Student: The target is diaminobutyrate--2-oxoglutarate aminotransferase from a Planctomycetota bacterium: MRLRGACLRLPVTEPTSLIESIFWDCLGHKHYTRLEGGAAEPEYFPADTAASRPARIVYRQNFIASAFHEVAHWCIAGAQRRKQADFGYWYEGDGRDQQAQGRFLQVEVRPQAVESFFHAAWGSTFHPSLDNLHGPAGDVRAFAQAIADERQRLQRQCLPPRAAIFAQALANAPQGDSKP

The starting nanobody, numbered sequentially along its chain, is: QVQLVETGGGLVQTGGSLRLSCKASGRISSINRMGWFRQAPGKERDFVAKIVLLLDITTYADSVKGRFTISRDNASNMVYLLMNNLKPEDTAVYYCAARRPRESENELRPRYDYWGQGTQVTVSS

Predicted complex (target, then binder):
Amino acid sequence: MRLRGACLRLPVTEPTSLIESIFWDCLGHKHYTRLEGGAAEPEYFPADTAASRPARIVYRQNFIASAFHEVAHWCIAGAQRRKQADFGYWYEGDGRDQQAQGRFLQVEVRPQAVESFFHAAWGSTFHPSLDNLHGPAGDVRAFAQAIADERQRLQRQCLPPRAAIFAQALANAPQGDSKP
Amino acid sequence: QVQLVETGGGLVQTGGSLRLSCKASGRISSINRMGWFRQAPGKERDFVAKIVLLLDITTYADSVKGRFTISRDNASNMVYLLMNNLKPEDTAVYYCAARRPRESENELRPRYDYWGQGTQVTVSS
């Protein structure tokens, strides 16, 4: 029998590769869903049972914040939403009008509050995502406050079930914070 | 800055129990997790337990699971390590540590930013 990897050197693992493995182990195999990076824009693809391909949560490039953001949306999405590709839900183009921006802010508060718990569990800094926001500074502060309020509500009540599982797995990950 | 002070170390017999305490003070709103490490003579500092403050999620080294419990009291800014069924191998200086969130995953600095001075735990045979 030939020994694979005779020198036993392991490559440096990208943080997002570890995060993808964590997602699969704690949620992905059960929900037949994979977390994948490398895209120019995030996307969600429902499972293709005819091709035996899992659903795919695709995040932007190798950005950890993008991965957590997309998983947060996925954790909130109901079963029916997860059967559909949802390009419009997650992204709107630059230059949206004030009414479209208001709708964006309303739908983004809870996912970004959930995302902030993933950052806390992982040990990274959460920054609210205000993509293409050109409105008054008051709108930015109101949005950040809404996220903070939702974060407090989730602390008192509970995270969505899939989000709680992922946050626990992130916090337990062997990412090196078991070293001084 | 954040200051951490450990108390509660001492001498205990095998099978005994001890509770360590860590008082955090200063700019404590800037930290998102705290932990316990230990260093036996001639060895490197080893992980014991950690707690993620926002979520109260706890993690333990395999060698202490089921025997040690990390907990906190948010009102007093205290973190505790309850150590049961102590063994001679648990003899070490125990350190409390705290960590700020990271801005970049490529940050290679020490994972914990603040450390206490340590408290000695000695478990006699």
């Amino acid at each position: 029998m030939r020994l694979r990897g005779a020198c036993l050197r392991l490559p440096v693992t990208e943080p997002t590769s570890l995060i993808e493995s964590i997602f699969w182990d704690c949620l992905g195999h059960k929900h037949y869903t994979r977390l994948e990076g490398g895209a120019a824009e995030p996307e969600y693809f429902p499972a293709d049972t005819a091709a035996s391909r899992p659903a795919r949560i695709v995040y932007r490039q190798n950005f950890i914040a993008s991965a957590f953001h997309e998983v947060a949306h996925w954790c909130i999405a109901g079963a029916q939403r997860r059967k559909q590709a949802d390009f419009g839900y997650w992204y709107e183009g630059d230059g949206r009008d004030q009414q479209a921006q208001g709708r964006f802010l309303q739908v983004e508060v809870r996912p970004q509050a959930v995302e902030s718990f993933f950052h806390a569990a992982w040990g990274s800094t959460f920054h609210p995502s205000l993509d293409n926001l050109h409105g008054p500074a008051g709108d930015v502060r109101a949005f950040a406050q809404a996220i903070a309020d939702e974060r407090q509500r989730l602390q008192r009540q509970c995270l969505p079930p899939r989000a709680a599982i992922f946050a626990q797995a992130l916090a337990n990950a062997p990412q090196g914070d078991s070293k001084p | 800055q954040v200051q951490l002070v450990e108390t509660g170390g001492g001498l205990v017999q095998t099978g005994g129990s001890l509770r360590l305490s860590c008082k955090a003070s200063g700019r404590i709103s800037s930290i998102n997790r705290m932990g316990w490490f230990r260093q036996a003579p001639g060895k490197e500092r080893d992980f014991v337990a950690k707690i993620v403050l926002l979520l109260d999620i706890t993690t333990y080294a395999d060698s202490v699971k089921g025997r040690f419990t990390i907990s906190r009291d948010n009102a007093s800014n205290m973190v505790y390590l309850l150590m049961n069924n102590l063994k001679p191998e648990d003899t070490a200086v125990y350190y409390c540590a705290a960590r700020r969130p990271r801005e970049s995953e490529n940050e290679l600095r020490p994972r914990y930013d603040y450390w206490g001075q340590g408290t000695q735990v000695t478990v006699s045979s």

Tutor: Every structure and ranking here comes from computation, with no affinity measured.

Student: What happens with Thr58 to Asp, in the binder's CDR2?

Tutor: It ranks about the same, so the parent sequence keeps Thr58. Threonine only grazes target Gln168 and Asn172, and aspartate makes no lasting contact, which suggests this side chain contributes little.

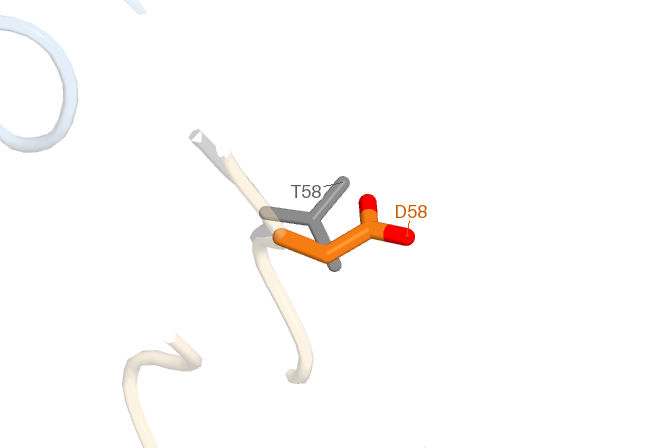
Thr58 to Asp, with the old side chain gray and the new one orange; target residues, blue in these close-ups, are too distant to appear here. Throughout, dashed lines are the polar contacts of just the one model drawn; only those that persist from model to model count as bonds in the text.

Student: And Pro101 to Arg, in CDR3?

Tutor: That design ranks worse and is dropped. Proline rests against target Thr125, whereas arginine merely brushes the stretch from Gly123 to Thr125. A long, flexible side chain may replace the compact ring poorly, and the loop also loses proline's restraint on its backbone.

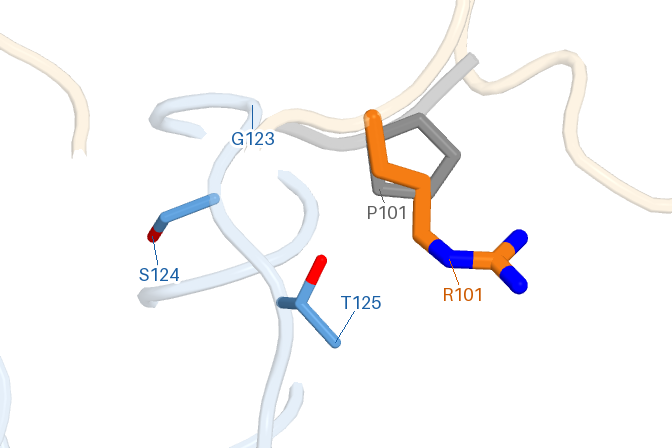
Pro101 to Arg beside target Gly123, Ser124 and Thr125.

Student: What about Pro101 to Ile?

Tutor: It is expected to be a much weaker binder, so proline stays. Isoleucine still lies against target Thr125, but contacts shift elsewhere. Binder Arg33 gains a hydrogen bond to the target's Trp122 backbone and loses its salt bridge to Asp177, while binder Phe37 leaves target Lys179 and Pro180. These shifts do not clearly explain so large a drop, though both replacements suggest that proline helps shape the loop.

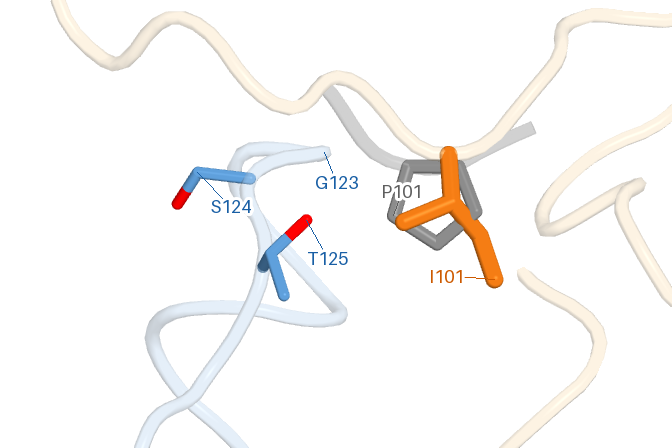
Pro101 to Ile with target Gly123, Ser124 and Thr125.

Student: How does Arg102 to Phe, next along CDR3, fare?

Tutor: The ranking is essentially unchanged, and Arg102 remains. Both residues pair their backbone with that of target Gly123 and Thr125, which probably explains why such different side chains are tolerated. The phenylalanine also settles against target Trp122, Gly123 and Ser124, without evident benefit.

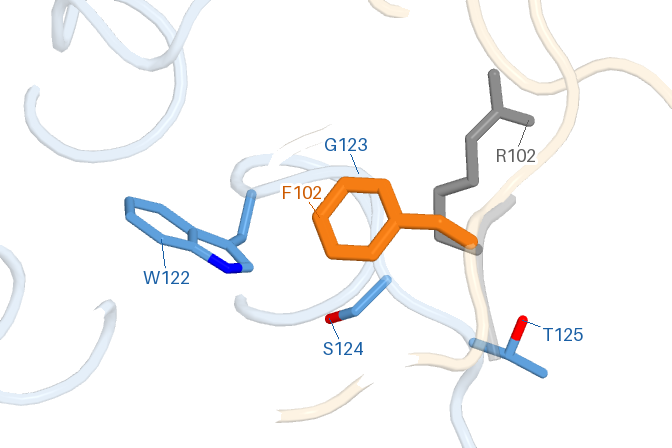
Arg102 to Phe alongside the target stretch from Trp122 to Thr125.

Student: What does Arg99 to Tyr do in the same loop?

Tutor: It ranks level with the parent sequence and is not kept. Arginine's salt bridge to target Asp177 gives way to contact with target Gly123, including a hydrogen bond to its backbone. Binder Arg33 loses its bridge to Asp177 too. Either the new contacts compensate, or those charge pairs are worth little.

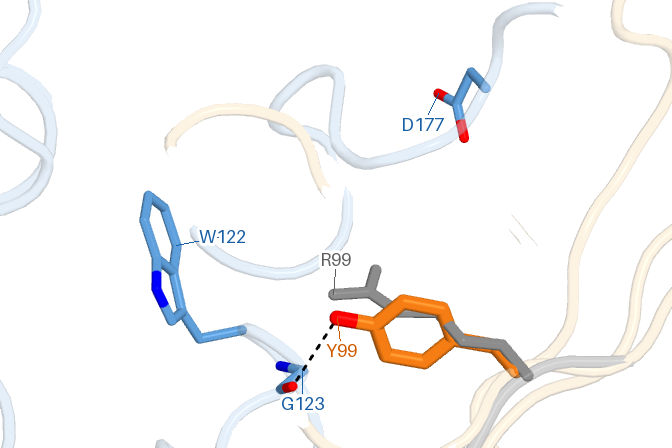
Arg99 to Tyr near target Trp122, Gly123 and Asp177.

Student: Suppose Val52 to Pro in CDR2 comes with Glu103 to Asp in CDR3?

Tutor: The pair ranks far worse and is discarded. In the parent sequence, Val52 lightly touches target Ala120, Ala121 and Ala171, and Glu103 hydrogen-bonds to target Thr125 and His127. The new design cannot be placed reliably on the target, so its contacts are unknown. Proline could distort CDR2, or the shorter aspartate could fall short of its partners, but the effects cannot be separated.

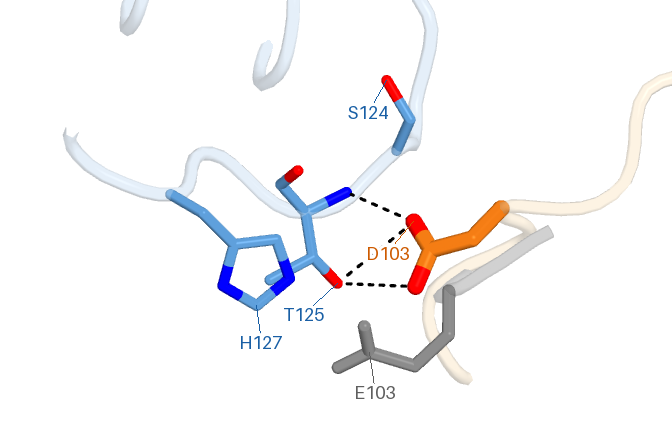
Glu103 to Asp with target Ser124, Thr125 and His127.

Student: And Val52 to Leu together with Pro101 to His?

Tutor: This is predicted to be a far weaker binder, and neither replacement carries forward. Again the modelled arrangement is too uncertain to read. Leucine might crowd the target alanines near Val52, but losing Pro101, the neighbor of target Thr125, is already costly in other designs and could be explanation enough.

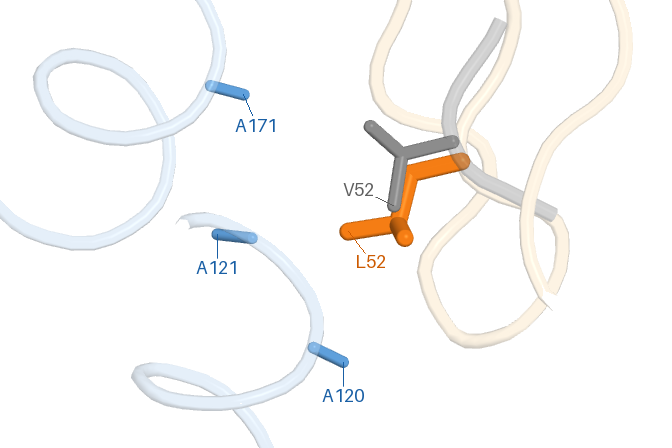
Val52 to Leu facing target Ala120, Ala121 and Ala171.

Student: What comes of Arg33 to Phe, in CDR1?

Tutor: It ranks better and becomes the parent sequence. Arginine hydrogen-bonds to the backbone of target Ala120 and Ala121 and pairs with Asp177, while phenylalanine lies against Ala121 and Gly123. Binder Val52 also closes onto both alanines and Leu108 reaches target Pro15, although framework Phe37 and Phe47 lose contacts with the target's tail. Alanine and glycine leave a shallow, largely nonpolar surface, which plausibly suits a flat ring better than a charged group.

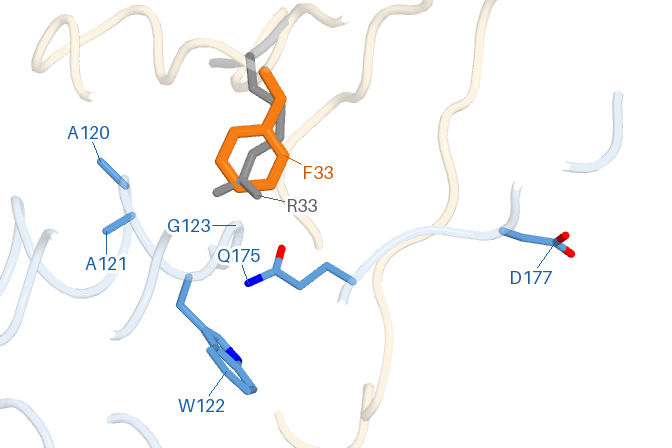
Arg33 to Phe among target Ala120, Ala121, Trp122, Gly123, Gln175 and Asp177.

Student: With Phe33 in place, how does Leu108 to Pro in CDR3 compare?

Tutor: There is no real change in rank, so leucine stays. It rests against target Thr13, Glu14 and Pro15, whereas proline only skims Leu18 and Trp122. Binder Pro110 also loses touch with target Gln175. These contacts appear to be dispensable.

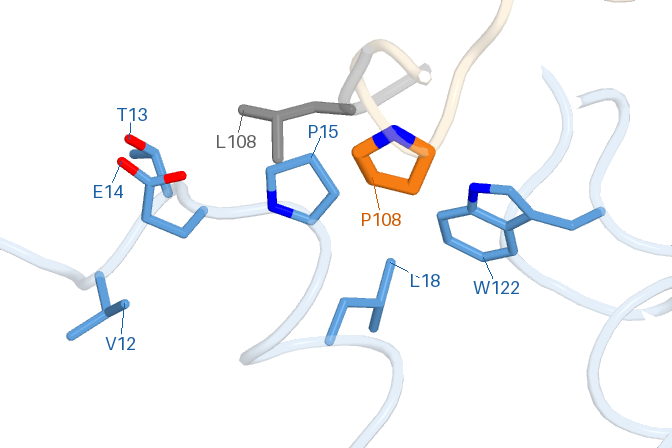
Leu108 to Pro near target Val12 through Pro15, Leu18 and Trp122.

Student: Does the charge reversal Arg111 to Asp, also in CDR3, matter?

Tutor: It ranks much like the parent sequence, which is retained. Neither side chain holds a persistent contact with the target, consistent with charge mattering little here. Binder Phe47 gains contact with target Asp177, and binder Ile57 with Ala171, without moving the ranking.

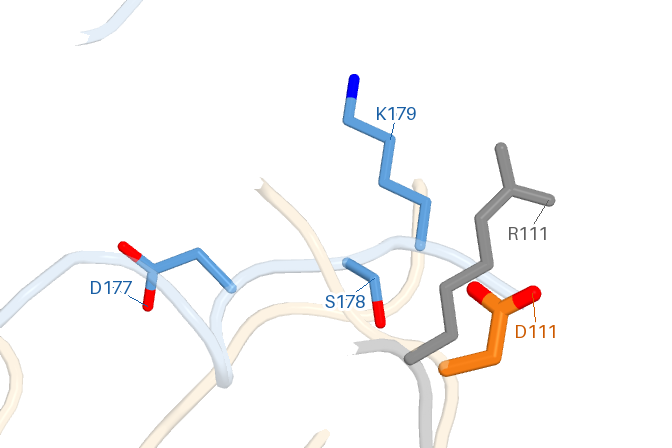
Arg111 to Asp with target Asp177, Ser178 and Lys179.

Student: What about Leu55 to Ile in CDR2, plus Tyr112 to Trp in CDR3?

Tutor: Together they give what is expected to be a stronger binder, and both enter the parent sequence. Isoleucine keeps leucine's nonpolar contact with target Phe117. Tyrosine has no stable partner by this stage, while the larger tryptophan just reaches target Asp177, Lys179 and Pro180. Either a better fit at Phe117 or that extra reach could help, but neither replacement is tested alone.

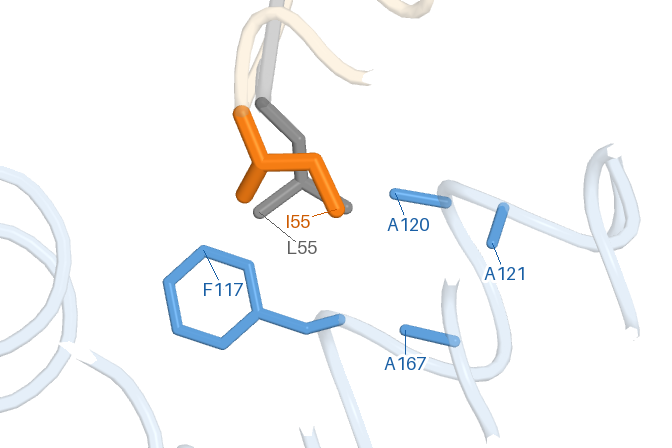
Leu55 to Ile beside target Phe117, Ala120, Ala121 and Ala167.

Student: How does Lys50 to Ile, in CDR2, turn out?

Tutor: It ranks far worse, and lysine is kept. Lysine donates a hydrogen bond to the backbone of target Ala171, which isoleucine's side chain cannot do; it leans on target Gln175 instead. Binder Asn32, Phe33 and Leu54 also lose contacts with target Ala120, Ala121 and Phe117, respectively, although Ile55 gains the two alanines. Lysine may therefore help seat the binder across the whole patch.

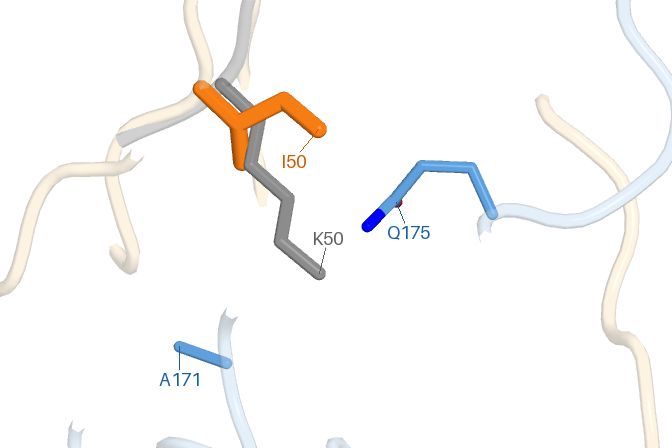
Lys50 to Ile with target Ala171 and Gln175.

Student: And Glu103 to Tyr?

Tutor: The prediction is a weaker binder, so glutamate remains. Its hydrogen bonds to target Thr125 and His127 disappear, and tyrosine makes only glancing contact with them. Binder Pro101 slips off Thr125 as well. This polar spot seems to suit glutamate's carboxylate and reach better than a bulky ring.

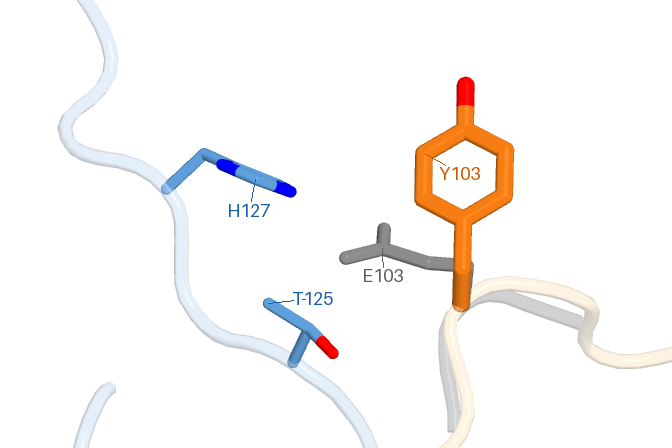
Glu103 to Tyr next to target Thr125 and His127.

Student: What happens with Glu105 to Gly, further along CDR3?

Tutor: This one ranks better and is adopted as the parent sequence. Glutamate touches target Ile64 and hydrogen-bonds to its backbone, while glycine uses its own backbone to bond with target Trp122. Binder Asn106 now meets target Pro15, and Glu103 sits against His127, though it and Pro101 let go of Thr125. Glycine may let the loop settle differently, or spare a charge from sitting beside nonpolar residues.

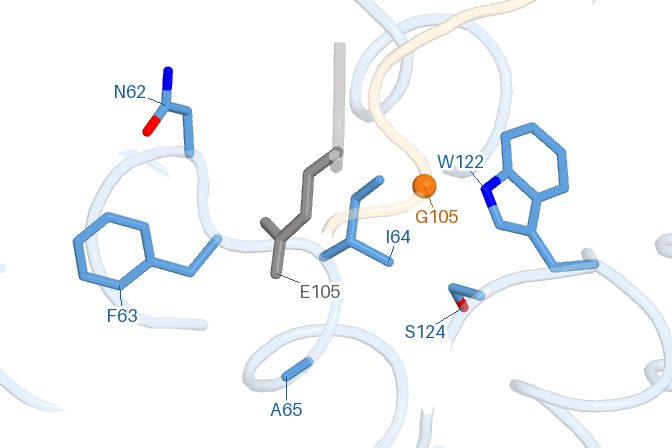
Glu105 to Gly near target Asn62 through Ala65, Trp122 and Ser124.

Student: How about Lys50 to Gln with Thr59 to Met, both in CDR2?

Tutor: The combination ranks worse, leaving the parent sequence as it is. Glutamine preserves the hydrogen bond to the target's Ala171 backbone but loses the hold that lysine now has on Gln175. Methionine still touches target Asn172, yet lacks the hydroxyl with which threonine can hydrogen-bond there, and the bond to Ala171 goes too. New contacts from binder Arg109 and Arg111 to the target's tail do not make up the difference. The lost hydrogen bonds are a likely cause, though neither replacement can be singled out.

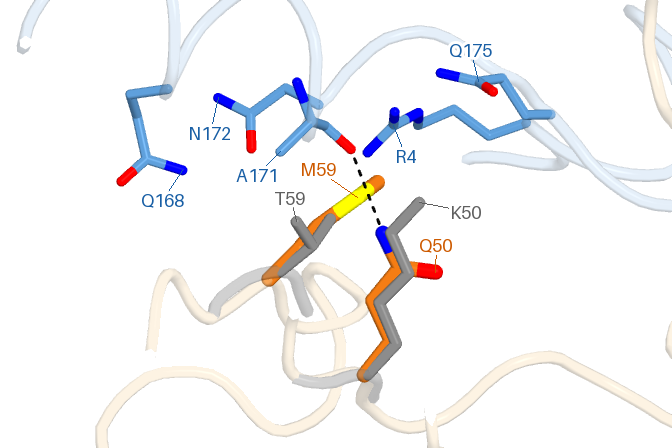
Lys50 to Gln and Thr59 to Met with target Gln168, Ala171, Asn172 and Gln175.

Student: Which design is best overall?

Tutor: The one carrying Arg33 to Phe, Leu55 to Ile, Glu105 to Gly and Tyr112 to Trp. It ranks far better than the start, and its interface is predicted with confidence.

Its sequence is: QVQLVETGGGLVQTGGSLRLSCKASGRISSINFMGWFRQAPGKERDFVAKIVLLIDITTYADSVKGRFTISRDNASNMVYLLMNNLKPEDTAVYYCAARRPRESGNELRPRWDYWGQGTQVTVSS

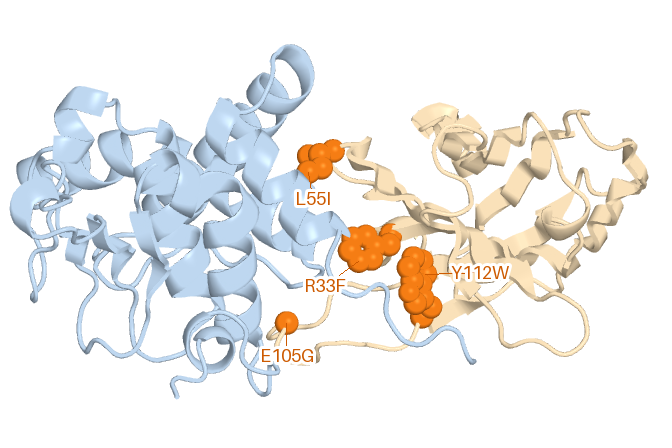
The final complex, with the target pale blue, the binder pale orange and the side chains that differ from the start as orange spheres.

Student: So what does this target want from a binder?

Tutor: The predictions favor nonpolar cover over target Phe117, Ala120, Ala121 and Gly123, supplied by an aromatic ring at binder position 33 and aliphatic side chains at 52, 54 and 55. Beside that patch they favor hydrogen-bond donors, binder Lys50 and Thr59, facing target Ala171, Asn172 and Gln175.

In CDR3, they favor proline at 101, backbone pairing from 102 to target Gly123 and Thr125, glutamate at 103 for target His127, and glycine at 105 by target Trp122. Binder Trp112 bonds to the backbone of target Gln175 in the final model, though its benefit is seen only together with Ile55.

Binder positions 58, 99, 102, 108 and 111 tolerate the replacements tried, and salt bridges to target Asp177 appear optional. The predictions argue against replacing Pro101, making position 50 nonpolar or putting a bulky ring at 103. Changes at Val52 also call for caution, although they rank poorly only in pairs and are never tested alone.